# A minibinder on the strands and loops of dihydrodipicolinate reductase

The surface this binder covers is a patch of β-strands and loops, rich in aliphatic and aromatic side chains, on dihydrodipicolinate reductase from *Pseudooceanicola antarcticus*. The binder is a helical protein of 82 residues. All structures and outcomes described here are computed predictions, and none comes from an assay.

Target sequence: MCQTTSSALPTPIATVALAMSLLSTIPAPAGAEDFLPIETRADFLDLVDGAKLTTLGMTLYIRSDGRITGTAYGARLRGEWEWSDAYFCRTLSWGGQNLPLNCHSVTLLSRTLRMTEQEGQGTFVDFFLQN

Starting design: MLSPEARRLLRELVRLLRRLKRATDPAARRQLARQAVAVARQMFREAGDPEVAQIADRKVMEVIINDPELKREAFRHQMGGQ

Here is the predicted structure of the unmutated complex.
């Protein structure tokens, strides 16, 4: 009955953190994505408070009191936001349409602020920051 | 001034907007508006410069500003993201 030695699985090292550690140090591929995460409310407000955010057909202002104001396609845009965990969570109303609460990951490259819905798993909109 | 890719996108945008102005079927008009918005958003990503992106913005607005249904379609497509 040979059951003893074969059951001595060395689960140990092989499995685990070592490989992941080494992989995380590999340099990014050429042309790598340069957007950097904005992960706190304070860092977010440092970027957007007092700034005009523009994208196709829209101008937004994100206010420190939790309001969103602006225009979209020539009509008034309003909303509310809060920072939850690492996400910008907002509602919007415009032209009789209401967009429900959606939490976005926020990333920055130079003056481009990228908001990616569904906590970074959805589509994104790029805003130019203009002060 | 424009990158080669931005110039290609601008030509595509102008073509879509010309078709939109001539279309009469409401469903075709909505589809063309969605396509034009998608191309214009791609131009925003390619520009890196707000002034270039504003060219796309002006062209889209000139065509849809007086059509409430197309504005609603554009807004929903852009911000509704589903």
């Amino acid at each position: 009955m040979c059951q003893t030695t074969s059951s001595a699985l060395p689960t140990p090292i092989a499995t685990v953190a070592l490989a992941m550690s080494l992989l995380s140090t590999i340099p990014a591929p050429a042309g790598a994505e340069d957007f950097l995460p904005i992960e706190t409310r304070a860092d977010f407000l440092d970027l957007v408070d007092g700034a005009k955010l523009t994208t196709l057909g829209m101008t937004l202002y994100i206010r420190s009191d939790g309001r969103i104001t602006g225009t979209a396609y020539g009509a008034r845009l309003r909303g509310e936001w809060e920072w939850s965990d690492a996400y910008f969570c907002r509602t919007l109303s415009w032209g009789g349409q209401n967009l429900p609460l959606n939490c976005h990951s926020v990333t920055l490259l130079s003056r481009t602020l990228r908001m990616t819905e569904q906590e970074g798993q959805g589509t994104f909109v790029d805003f130019f920051l203009q002060n | 001034m424009l990158s080669p890719e931005a110039r290609r996108l601008l030509r595509e945008l102008v073509r879509l907007l010309r078709r939109l102005k001539r279309a009469t079927d409401p469903a075709a008009r909505r589809q063309l508006a969605r396509q034009a918005v998608a191309v214009a958003r791609q131009m925003f990503r390619e520009a890196g410069d707000p002034e270039v992106a504003q060219i796309a913005d002006r062209k889209v607005m000139e065509v849809i500003i007086n059509d409430p249904e197309l504005k609603r379609e554009a807004f929903r497509h852009q911000m509704g993201g589903q």

The binder's second helix lies against the target's Leu56, Phe124 and Phe128. Its third reaches Leu56, Gly57, Tyr73 and Phe128, and its fourth covers Met58, Tyr73, Trp94 and their neighbours. Each trial makes substitutions in the running best and is compared with it.

## The third and fourth helices

Trial 1 puts arginine in place of the binder's Gln78 and phenylalanine in place of Met79. The glutamine packs against the target's Leu56 and Met58 and hydrogen-bonds to Tyr73 and the Leu56 backbone, while the methionine rests on Met58. Predicted binding is greatly reduced, and the starting design stays. No reliable binding arrangement emerges, so the new contacts are unknown. Larger side chains may crowd this spot, but the effects of the two cannot be separated.

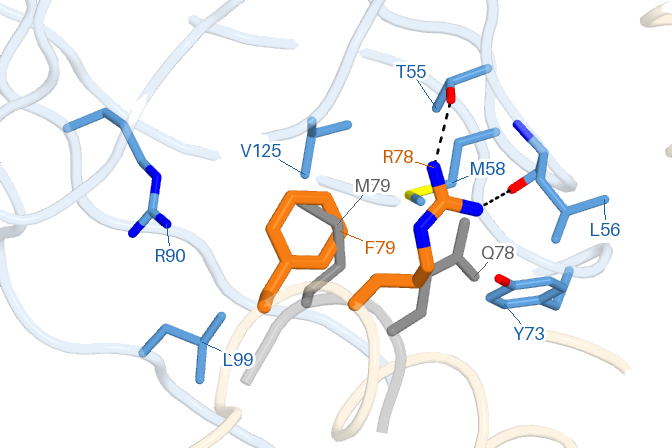
Arginine and phenylalanine in place of Gln78 and Met79, with old side chains gray, new ones orange and target residues, including Leu56, Met58 and Tyr73, blue. These views use one predicted model apiece and draw its polar contacts as dashes; the description keeps to bonds found in a majority of the models.

Trial 2 tries leucine in place of the binder's Pro50, which only grazes the target's Phe128 and Gln130. Predicted binding is essentially unchanged, and proline stays. The binder adopts a different pose, with the leucine against the target's Tyr73, Trp94 and Leu99. These contacts belong to another arrangement, so they are not simple additions to the original interface.

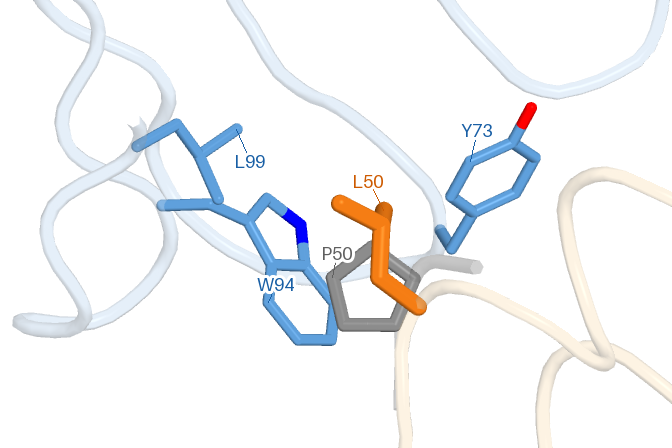
Leucine in place of Pro50 near the target's Tyr73, Trp94 and Leu99, with the old binder overlaid on the new pose.

In trial 3, tyrosine goes in place of the binder's Ala56, which lightly brushes the target's Leu56. This reduces predicted binding and is dropped. The pose changes, and the tyrosine finds no lasting contact with the target. The original arrangement probably lacks room for its ring.

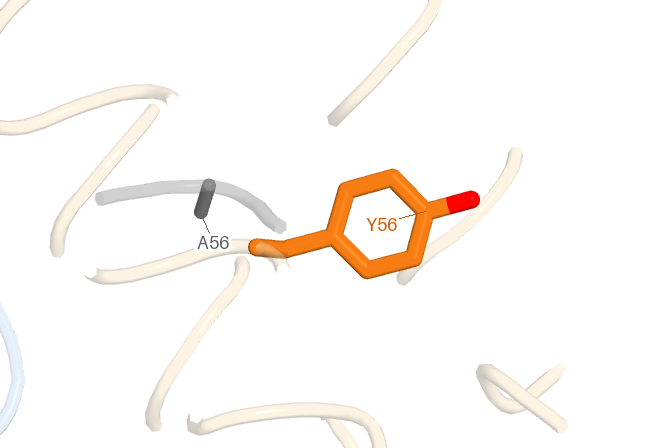
Tyrosine in place of Ala56, with the old binder overlaid on the new pose and no target residue near enough to draw.

Trial 4 places glycine in place of the binder's Ile65, a residue in marginal contact with the target's Tyr73. Predicted binding is improved, and this becomes the running best. The glycine is just as marginal, but the binder's Gln78 now packs against Tyr73 while Phe75 ceases to. Removing a branched side chain may let the helices settle differently around that ring, enough to offset glycine's usual cost in a helix.

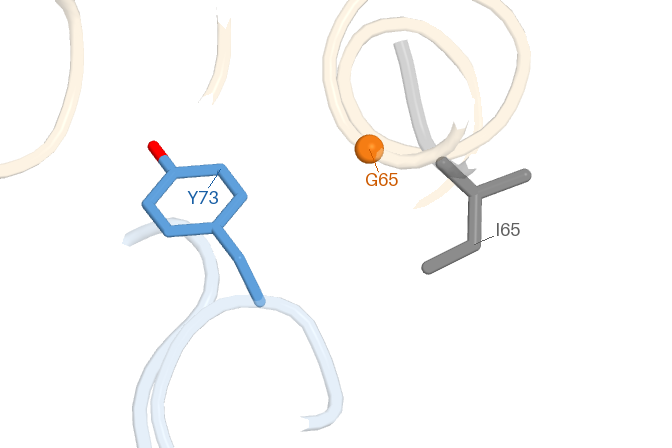
Glycine in place of Ile65, beside the target's Tyr73.

Trial 5 introduces tryptophan in place of the binder's Met79, which lies on the target's Met58 and hydrogen-bonds through its backbone to Arg90. The result is a large reduction in predicted binding, so methionine stays. The tryptophan reaches the target's Met58, Leu60, Leu92, Val125 and Phe127 and hydrogen-bonds to His104. However, the Arg90 bond disappears, as does the packing of the binder's Gln78 on Tyr73. A rigid ring may gain its contacts by displacing the helix, which would also fit trial 1.

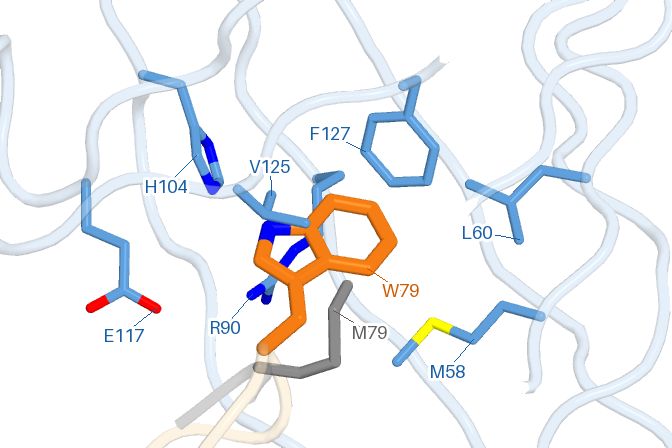
Tryptophan in place of Met79, among target residues including Met58, Arg90, His104 and Phe127.

Trial 6 has leucine in place of the binder's Arg72, which at this stage skims the target's Trp94 and Gln97. Predicted binding stays about level, and arginine is retained. The leucine packs on Gln97, while the binder's Met79 loses its backbone bond to Arg90. The gain and loss may cancel.

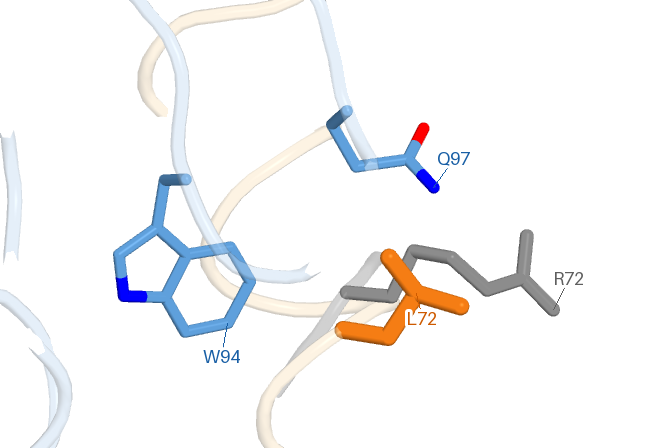
Leucine in place of Arg72, near the target's Trp94 and Gln97.

## The surface from Leu56 to Phe128

Trial 7 sets tyrosine in place of the binder's Phe44, whose ring lies against the target's Thr55, Leu56 and Phe128. With predicted binding about unchanged, the substitution is not kept. Tyrosine preserves the packing and adds a hydrogen bond to the Leu56 backbone. That bond may merely repay the cost of taking the hydroxyl out of water.

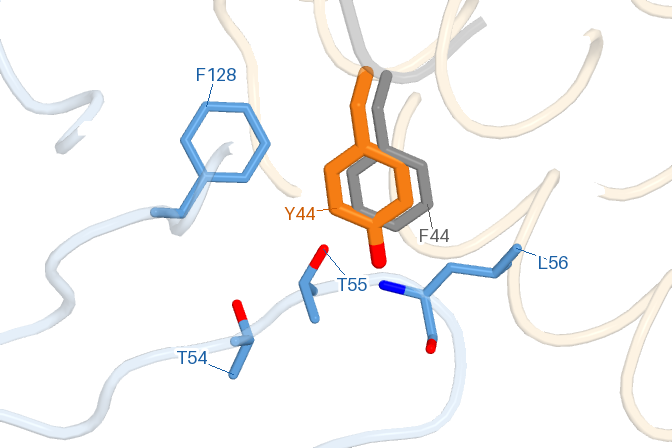
Tyrosine in place of Phe44, with the target's Thr54, Thr55, Leu56 and Phe128.

In trial 8, glycine stands in place of the binder's Val37, which packs against the target's Leu56. Predicted binding is reduced, and valine stays. Glycine makes no stable contact, and the binder's Arg41 loses its hydrogen bond to the target's Phe124 backbone. New packing by the binder's Met79 on Leu92 and Phe127 apparently does not make up for uncovering Leu56.

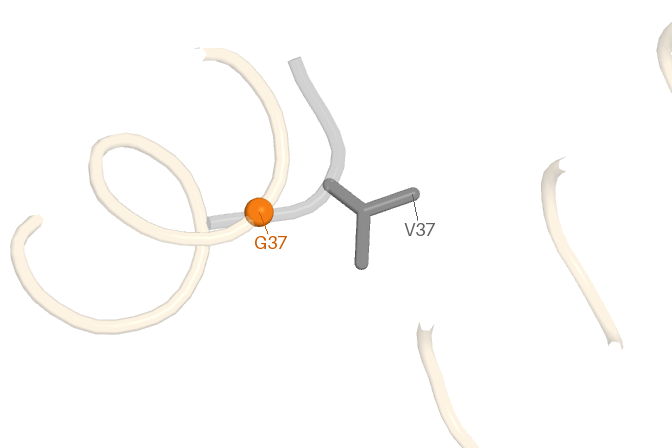
Glycine in place of Val37, with the old binder overlaid on the new pose and no target residue within drawing range.

Trial 9 uses serine in place of the binder's Ala53, which contacts the target's Phe128. There is no clear change in predicted binding, so alanine remains. Serine loses that contact, while the binder's Pro50 takes up packing on Phe128 and its Lys71 meets Trp94. The alanine's contribution seems easy to replace.

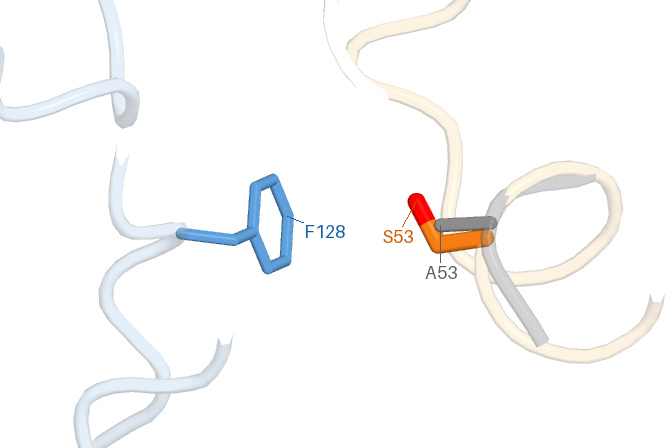
Serine in place of Ala53, near the target's Phe128.

Trial 10 combines leucine in place of the binder's Phe44 with leucine in place of Lys59. The phenylalanine covers the target's Thr55, Leu56 and Phe128, and the lysine has no persistent target contact. The pair improves predicted binding, and both are carried forward. Leu44 still packs against Leu56 and Phe128, while Leu59 stays clear of the target. The binder's Arg41 gains packing on Leu56 and its Met79 on Val125, though Ala53 leaves Phe128. A smaller residue at 44 may allow a closer fit, or Leu59 may steady the binder's fold, but neither is tested alone.

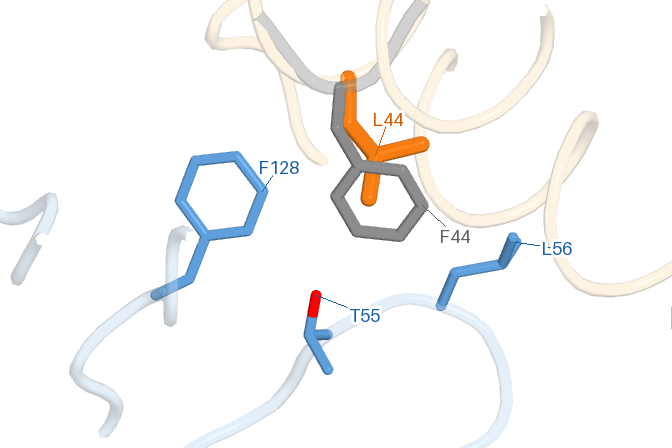
Leucine in place of Phe44, with the target's Thr55, Leu56 and Phe128.

## Around Leu56 and Tyr73, and the interface edges

Trial 11 pairs aspartate in place of the binder's Arg41 with serine in place of Gln78. Both old residues pack on the target's Leu56. The arginine also hydrogen-bonds to the Phe124 backbone, and the glutamine packs on Met58 and Tyr73 and bonds to Tyr73 and the Leu56 backbone. Predicted binding is reduced, and neither is kept. Aspartate loses touch with the target, and serine retains only the Tyr73 hydrogen bond. Both probably fall short of the backbone partners, though either could account for the loss.

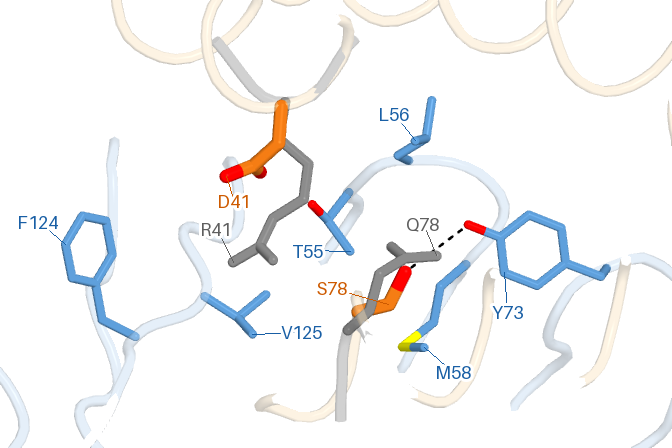
Aspartate in place of Arg41 and serine in place of Gln78, near the target's Leu56, Met58, Tyr73 and Phe124.

Trial 12 puts threonine in place of the binder's Val37, a packing partner of the target's Leu56. Reduced predicted binding leaves the running best as it is. Threonine also packs on Leu56, so the contacts offer no explanation. Its shape resembles valine's, which suggests that the hydroxyl is unwelcome beside a hydrocarbon side chain.

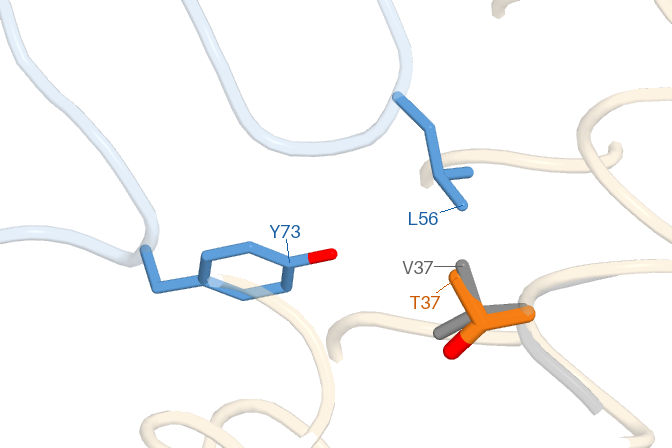
Threonine in place of Val37, with the target's Leu56 and Tyr73.

Trial 13 brings valine in place of the binder's Ala74 and phenylalanine in place of Gln78. The alanine rests on the target's Tyr73, while the glutamine packs on Leu56, Met58 and Tyr73 and makes its hydrogen bonds. Predicted binding is sharply reduced, and both are discarded. Valine keeps the Tyr73 contact, but phenylalanine only grazes Val125, and the binder's Arg41 stops packing on Leu56. Losing the glutamine's network is a plausible cause, although valine may contribute.

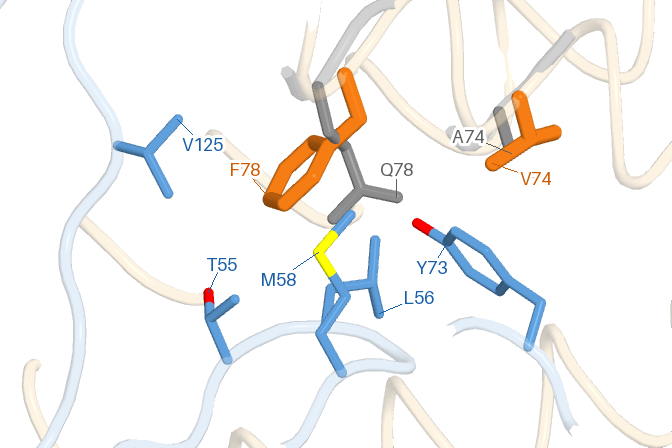
Valine in place of Ala74 and phenylalanine in place of Gln78, near the target's Leu56, Met58, Tyr73 and Val125.

Trial 14 makes three substitutions in the binder: aspartate in place of Ala38, alanine in place of Val52 and serine in place of Gly80. The first two positions have no regular target contact, and the glycine, in a loop, just brushes the target's Leu99 and Glu117. Predicted binding is improved, and all three enter the running best. The contacts are unchanged and do not explain the gain. An effect on the binder's own shape is possible, but no single substitution can be credited.

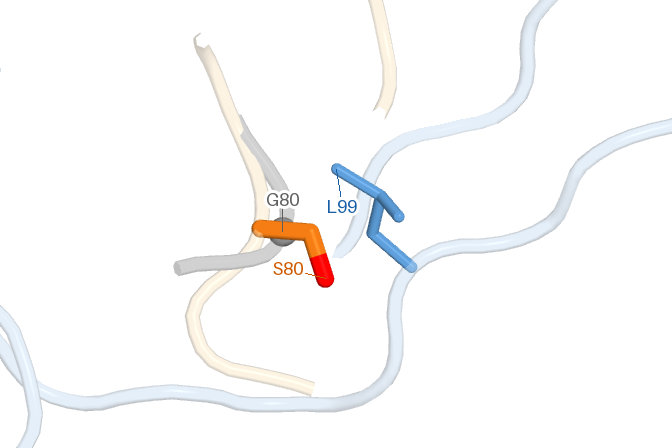
Serine in place of Gly80, near the target's Leu99.

Trial 15 tests leucine in place of the binder's Val37, which sits on the target's Leu56, and histidine in place of Gln82, which has no settled contact. Together they reduce predicted binding and are dropped. Histidine finds no partner, and leucine only skims Leu56 and Tyr73. The binder's Arg41 and Gln78 both lose their packing on Leu56. Histidine's part is unknown, but the glycine, threonine and leucine results together suggest that position 37 needs a compact, nonpolar side chain.

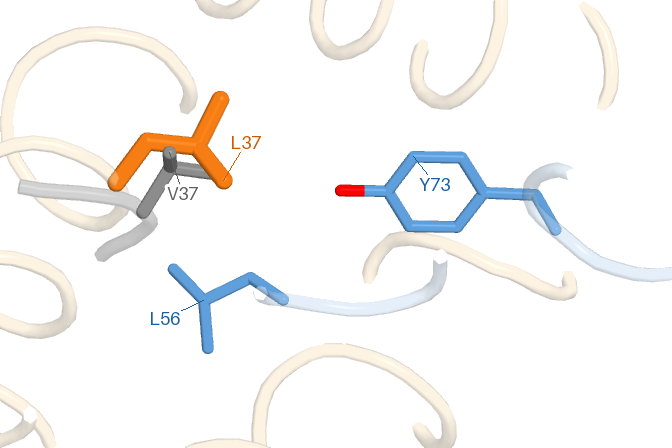
Leucine in place of Val37, with the target's Leu56 and Tyr73.

Trial 16 puts phenylalanine in place of both Leu44 and Arg45 in the binder. The leucine at this point packs against the target's Thr55, Leu56 and Phe128, and the arginine lightly touches Arg114, Phe124 and Asp126. Predicted binding is much the same, and the running best stands. Phe44 adds the target's Thr54, and Phe45 spreads over Thr55, Thr112, Asp126, Phe127 and Phe128. Meanwhile the binder's Arg41 loses its Phe124 backbone bond and Gln78 its packing on Leu56, which may offset the wider coverage.

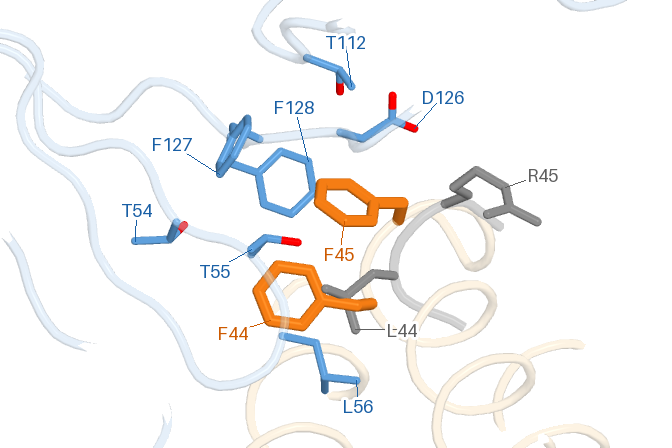
Phenylalanine in place of Leu44 and Arg45, among target residues including Thr55, Leu56, Asp126 and Phe128.

Trial 17 has isoleucine in place of the binder's Ala40, which packs against the target's Leu56. Predicted binding is greatly reduced, so alanine stays. Isoleucine still touches Leu56, but the binder's Val37, Arg41 and Leu44 no longer pack there, and new contacts elsewhere do not compensate. The larger side chain probably props the helix away from the target.

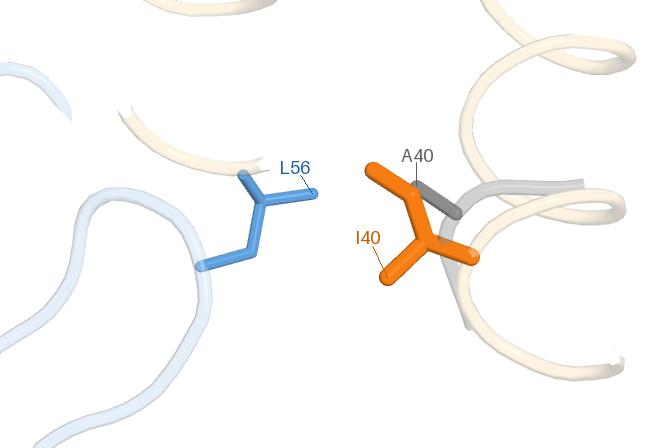
Isoleucine in place of Ala40 beside the target's Leu56, with the old binder overlaid on the new pose.

## The whole interface

The best design overall comes from trial 14. It carries Asp38, Leu44, Ala52, Leu59, Gly65 and Ser80. Its predicted binding is greatly improved over the start, and its interface is modelled with confidence.

Final design: MLSPEARRLLRELVRLLRRLKRATDPAARRQLARQAVDVARQMLREAGDPEAAQIADRLVMEVIGNDPELKREAFRHQMSGQ

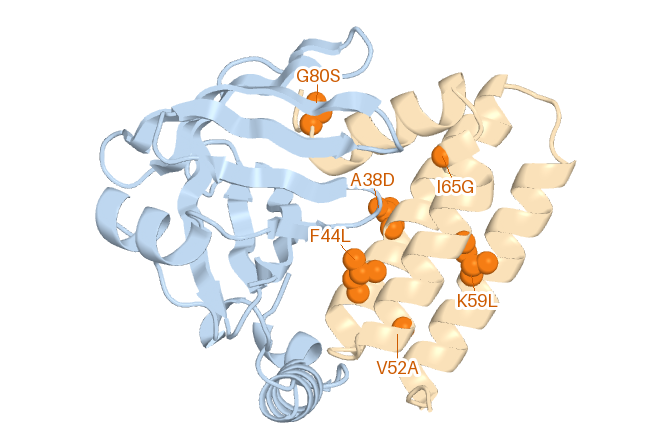
The final complex, with the target pale blue, the binder pale orange and side chains that differ from the start as orange spheres.

The predictions favor a close fit around the target's Leu56, supplied by the binder's Val37, Ala40, Arg41, Leu44, Val60 and Gln78. Position 37 does best with compact, nonpolar valine, and position 40 with small alanine. Position 44 accepts leucine or an aromatic ring against Leu56 and Phe128.

The favored polar residues reach the target's backbone: Arg41 to Phe124, Asp57 to Gly57 and Gln78 to Leu56. Gln78 also bonds to the target's Tyr73, and every trial replacing it reduces predicted binding, though always alongside another substitution. Near Tyr73, glycine is favored over isoleucine at binder position 65. On the fourth helix, flexible Met79 suits the target's Met58, Val125 and Phe127. Phe75 covers Met58, Ala72, Leu77, Trp94 and Leu99, but is never varied.

The predictions argue against bulky side chains at binder positions 40, 56 and 79, and against glycine or threonine at 37. An added contact deserves caution when it costs the existing packing on the target's Leu56 or the hydrogen bonds around it.